The surface this antibody Fv covers is a patch of β-strands, with an adjoining loop and short helix, on a CPXCG motif-containing cysteine-rich protein from Gammaproteobacteria. Every structure and outcome below is a computed prediction, and none comes from an experiment.

Target: MTAQGLQESSVYCPYCGESISVLLNPEDVGLDYIEDCQVCCRPIEFRLREQAGGWLEAEVRSDVE

Starting Fv: VH: EVQLQQSGPELVKPGASVKMSCKASGYTFTDYFMHWVKQKPGQGLEWIGFIDPYTDYTKYNEKFKGKATLTSDKSSSTAYMELSSLTSKDSAVYYCARDNFGKGGLLYWGQGTTLTVSS VL: DVLMTQTPLSLPVSLGDQASISCRSSQSNLSSNVNNLFEWYLQKPGQSPKLLIYKISNRDSGVPDRFSGSGSGTDFTLKISRVEAEDLGVYYCFQPGSRGSTFGGGTKLEIK

Binder residues are labelled HC (heavy chain) or LC (light chain), and unlabelled residues are the target's. Numbering is sequential along each chain and follows no antibody scheme. Each trial is compared with the parent, the best design so far.

Trial 1 combines HC D99Y and HC N100Y in CDR-H3. HC Asp99 forms a salt bridge with Arg47, while HC Asn100 only grazes Asp32. The pair ranks lower. No reliable pose emerges, so the lost charge pairing is only a plausible explanation.

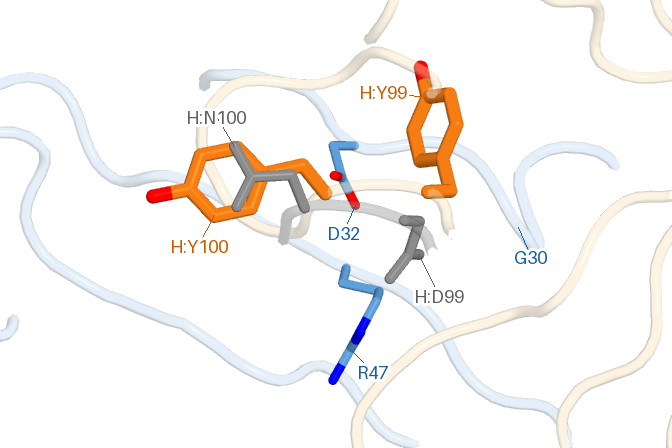
HC D99Y and HC N100Y, with old side chains gray, new ones orange, and target Gly30, Asp32 and Arg47 blue. Only one of the repeated predictions is pictured each time, with dashes for its possible hydrogen bonds; a bond that most other predictions lack is treated as absent in the text.

Trial 2 makes HC F33N in CDR-H1 and HC G104Y in CDR-H3. HC Phe33 rests against Gly30, Arg47 and Arg49, and HC Gly104 brushes Asp32. Predicted binding is weaker. The tyrosine settles onto Asp32, but the asparagine hardly reaches Gly30 and Arg47, suggesting that the lost ring outweighs the added one.

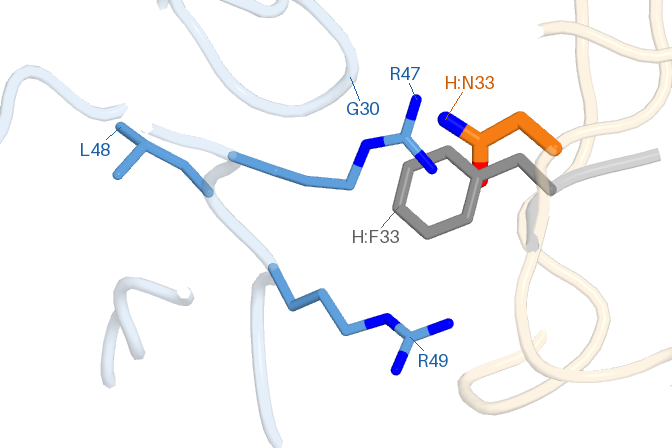
HC F33N beside target Gly30, Arg47 and Arg49.

Trial 3 pairs HC F33T, replacing that same ring, with HC F101Y in CDR-H3. HC Phe101 contacts Phe46, Arg47, Glu59 and Arg61, and its backbone hydrogen-bonds to Arg61. The calculation disfavors this combination. The tyrosine gains a hydrogen bond to Glu59 but gives up Phe46 and the backbone bond, while the threonine merely skims Arg47. Either mutation could be responsible.

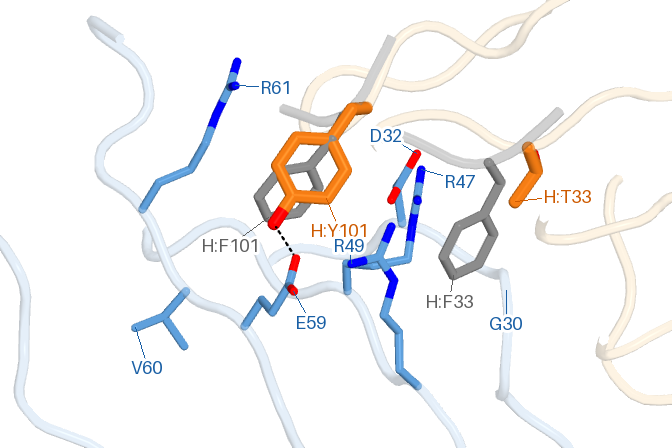
HC F33T and HC F101Y with target Arg47, Arg49, Glu59 and Arg61.

Trial 4 is LC R99S, at a CDR-L3 position with no lasting target contact. The ranking is essentially unchanged, and the parent stays. Serine finds no steady partner either, which probably explains the indifference.

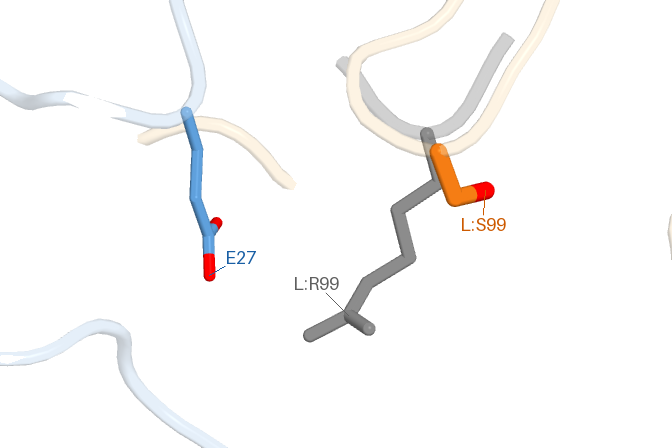
LC R99S with target Glu27.

Trial 5 introduces HC Y54R in CDR-H2 and HC K103H in CDR-H3. HC Tyr54 lies against Arg49, and HC Lys103 has marginal contact with Glu45. This design is superior by the score and becomes the parent. HC Arg54 keeps the Arg49 contact despite their like charges and adds a salt bridge to Glu59, which may offset the repulsion. HC His103 just brushes Glu65. Elsewhere, the HC Asp31 backbone gains a hydrogen bond to Arg49, and HC Phe101 reaches Glu45.

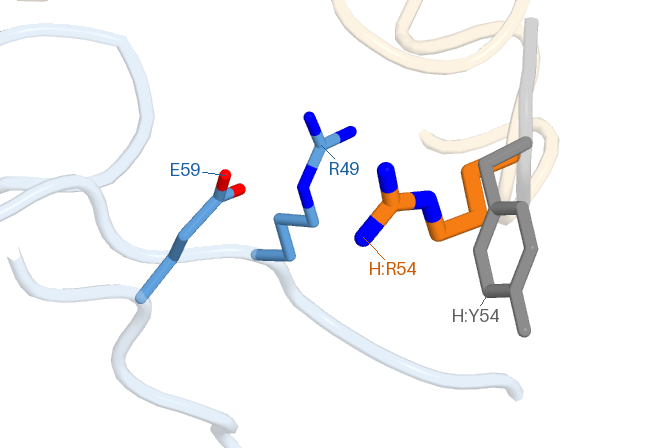
HC Y54R with target Arg49 and Glu59.

Trial 6, HC R54Y, removes the arginine touching Arg49 and Glu59 while keeping HC His103. The reversion ranks lower. Tyrosine still meets Arg49, but the Glu59 bridge and the HC Asp31 bond disappear. This isolates HC Arg54 as a contributor to the previous gain, leaving the histidine's role unknown.

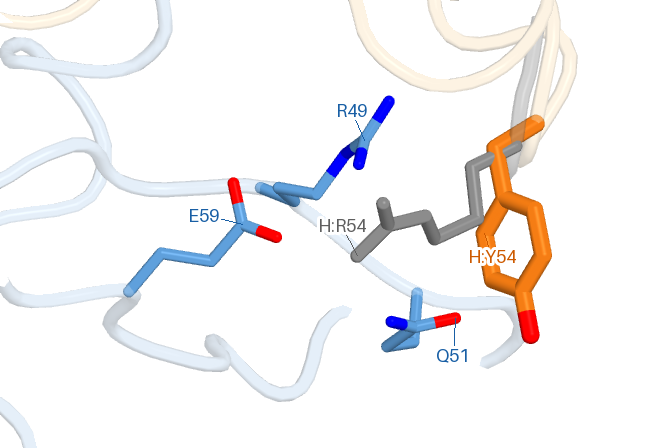
HC R54Y with target Arg49, Gln51 and Glu59.

Trial 7 tries HC F33D with HC F101Y. The first ring covers Gly30, Arg47 and Arg49, and the second spans Asp32, Glu45, Phe46, Arg47, Glu59 and Arg61. The result is inferior by the score. HC Asp33 forms salt bridges with Arg47 and Arg49 but sits near the negative Asp32. The tyrosine covers less surface, and backbone bonds from HC Thr30 and HC Asp31 to Arg49 vanish. New salt bridges apparently cannot repay those costs.

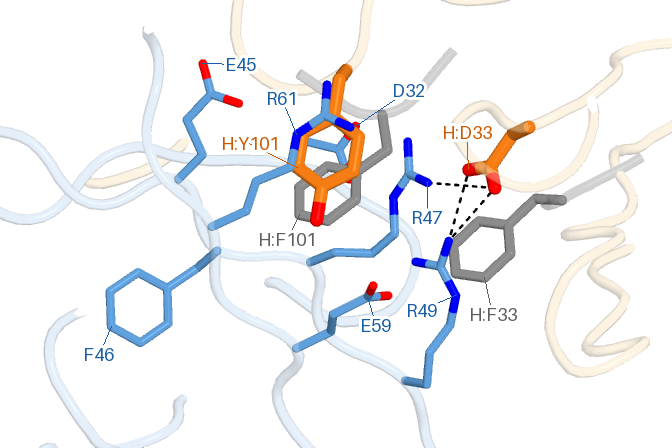
HC F33D and HC F101Y among target Asp32, Arg47, Arg49 and Arg61.

Trial 8, HC R54E, reverses the charge of the side chain contacting Arg49 and Glu59. Predicted binding weakens. Glutamate lies against Arg49 without forming a salt bridge, and the HC Asp31 bond is lost. Like tyrosine, it cannot form an ion pair with Glu59, a likely reason both trail arginine.

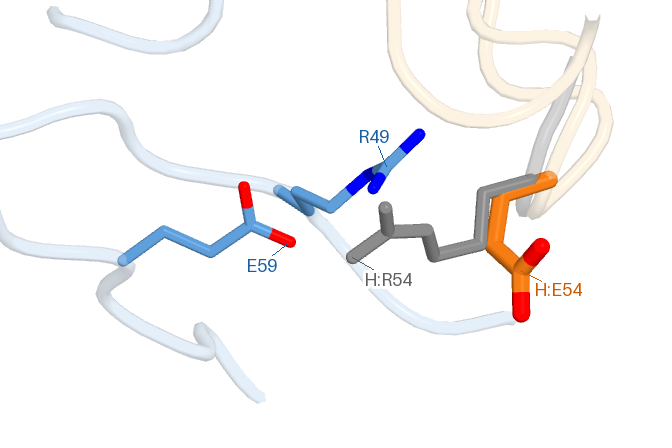
HC R54E with target Arg49 and Glu59.

Trial 9 is LC V34H in CDR-L1, where valine leans on Leu31. The calculation favors it, so it carries forward. Histidine contacts both Leu31 and Tyr33 and hydrogen-bonds to Asp28. A polar ring seems to suit this mixed hydrophobic and acidic patch.

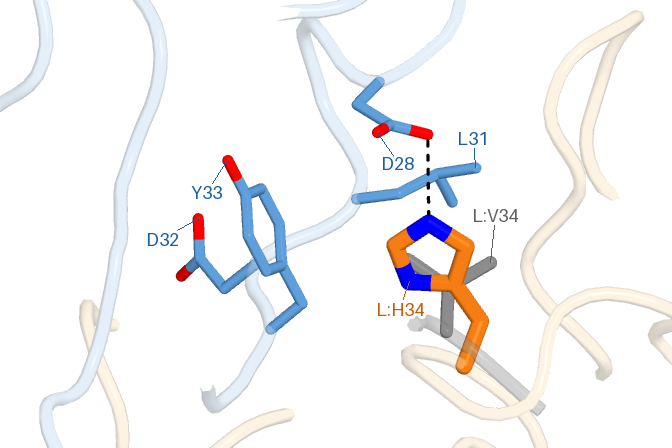
LC V34H with target Asp28, Leu31 and Tyr33.

Trial 10, HC D99W, replaces the aspartate paired with Arg47. It ranks far lower. Tryptophan touches and hydrogen-bonds to Asp32 instead. The likely cost is depriving Arg47 of a countercharge, perhaps compounded by bulk.

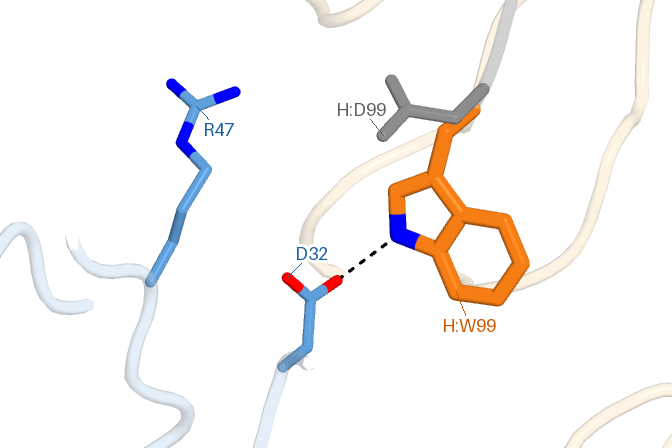
HC D99W with target Asp32 and Arg47.

Trial 11 makes HC Y32Q in CDR-H1, where tyrosine only skims Arg47 and Arg49. Predicted binding is stronger, and this becomes the parent. Glutamine hydrogen-bonds to Arg47, although HC Phe101 loses its backbone bond to Arg61. The flexible amide probably offers the arginine an acceptor more readily than the rigid ring can.

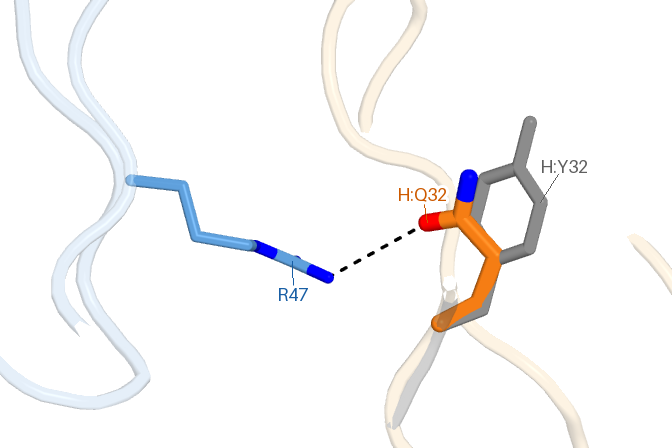
HC Y32Q with target Arg47.

Trial 12, LC S31N, changes a CDR-L1 serine that hydrogen-bonds to Asp28. It comes out about level with the parent and is not kept. Asparagine holds no steady contact, so that bond seems to contribute little.

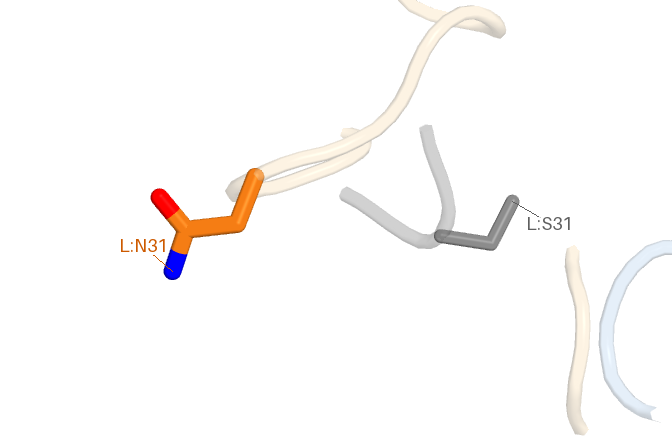
LC S31N, with the old binder overlaid on the new pose and no target residue close enough to draw.

Trial 13 joins HC D99E with LC S31R, changing partners of Arg47 and Asp28, respectively. The pair is disfavored by the calculation. LC Arg31 forms a salt bridge with Asp28 and touches Asn25. HC Glu99 retains the Arg47 bridge but brings its charge close to Asp32. That repulsion may be the problem, though neither mutation is tested alone.

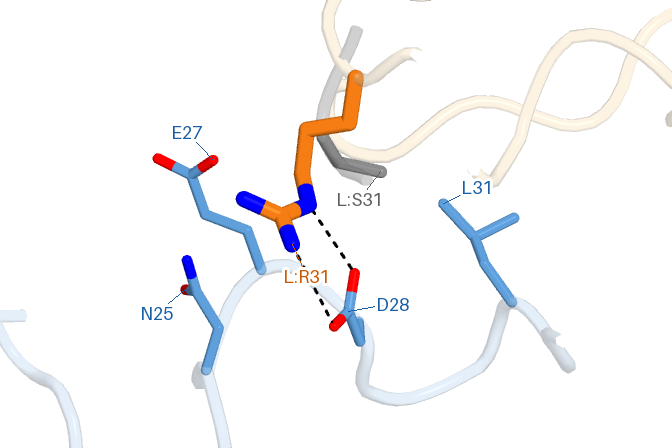
LC S31R with target Asn25 and Asp28.

Trial 14 combines HC F101I with LC N35Y in CDR-L1. HC Phe101 now spreads over Asp32, Glu45 through Arg47, and Glu59 through Arg61, while LC Asn35 lightly brushes Asp28 and Leu31 through Tyr33. This variant ranks lower. The tyrosine meets Tyr33 and hydrogen-bonds to Asp28, but isoleucine reaches only Arg47, and HC Gln32 loses its hydrogen bond. The shrunken CDR-H3 footprint is a likely cause.

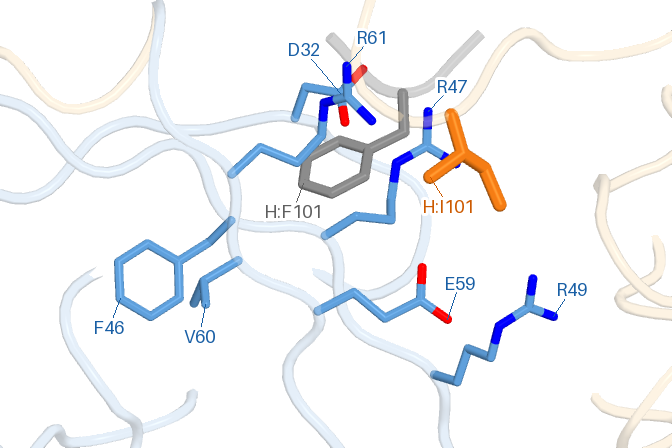
HC F101I with target Phe46, Arg47, Glu59 and Arg61.

Trial 15 makes HC D52T in CDR-H2 together with HC D99T. These aspartates form salt bridges with Arg49 and Arg47, respectively. Predicted binding is far weaker. The complex cannot be modelled with confidence, so there are no new contacts to interpret, but removing a countercharge from both arginines plausibly explains the drop.

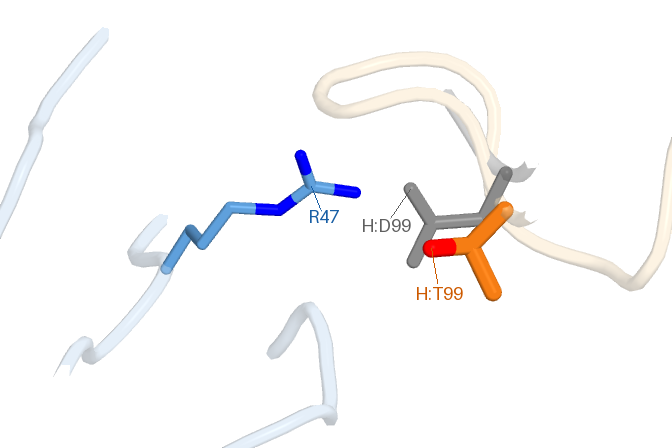
HC D99T with target Arg47.

Trial 16 is HC F101Q alone, replacing the ring that lies across Asp32 and the strands bearing Arg47 and Arg61. By the score, it is inferior. Glutamine touches just those arginines and hydrogen-bonds to Arg61. As the tyrosine and isoleucine variants also suggest, phenylalanine's broad coverage seems hard to replace.

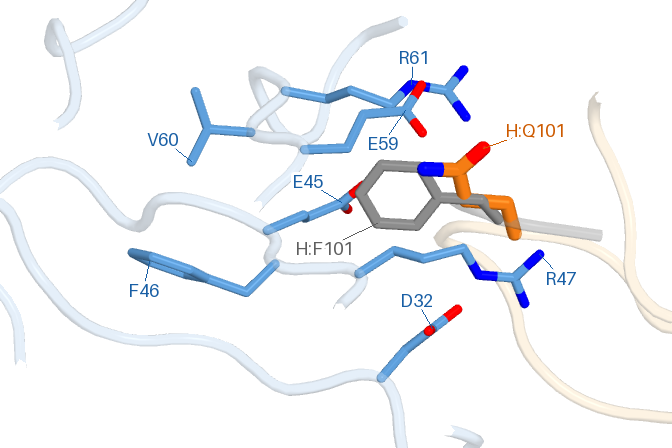
HC F101Q with target Glu45, Phe46, Arg47 and Arg61.

The best design overall is the one from trial 11, which carries HC Y32Q, HC Y54R, HC K103H and LC V34H. It ranks far higher than the start, and its interface is confidently predicted.

Final Fv: VH: EVQLQQSGPELVKPGASVKMSCKASGYTFTDQFMHWVKQKPGQGLEWIGFIDPRTDYTKYNEKFKGKATLTSDKSSSTAYMELSSLTSKDSAVYYCARDNFGHGGLLYWGQGTTLTVSS VL: DVLMTQTPLSLPVSLGDQASISCRSSQSNLSSNHNNLFEWYLQKPGQSPKLLIYKISNRDSGVPDRFSGSGSGTDFTLKISRVEAEDLGVYYCFQPGSRGSTFGGGTKLEIK

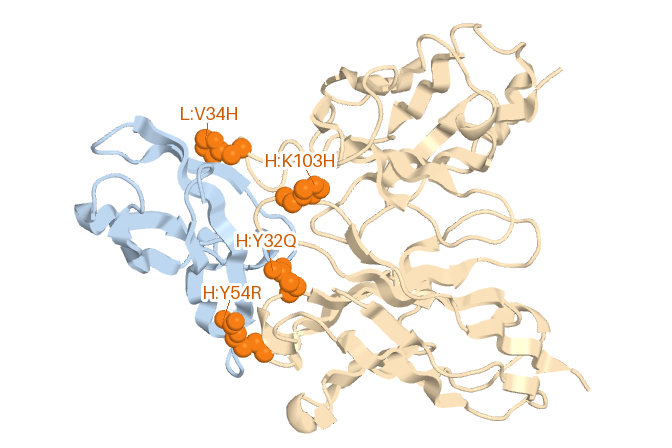
The final complex, with the target pale blue, the binder pale orange and the mutated side chains as orange spheres.

For this target, the predictions favor a binder built around Arg47 and Arg49. Each gets a short acidic partner, HC Asp99 and HC Asp52 respectively, backed by hydrogen bonds from HC Gln32 and the CDR-H1 backbone. HC Phe33 and HC Phe101 supply flat, nonpolar cover over the arginines and their neighbors, while HC Phe50 and HC Tyr57 contact the loop around Val29.

At the edges, the calculation prefers arginine to tyrosine or glutamate at HC position 54, and histidine to valine at LC position 34. Their bonds to Glu59 and Asp28 come and go between models and are absent from the final one, so those explanations are tentative.

The predictions argue against removing the aspartates, trading either central phenylalanine for a smaller or more polar side chain, and placing negative charge near Asp32. In these models, a new hydrogen bond or salt bridge does not make up for disrupting that core.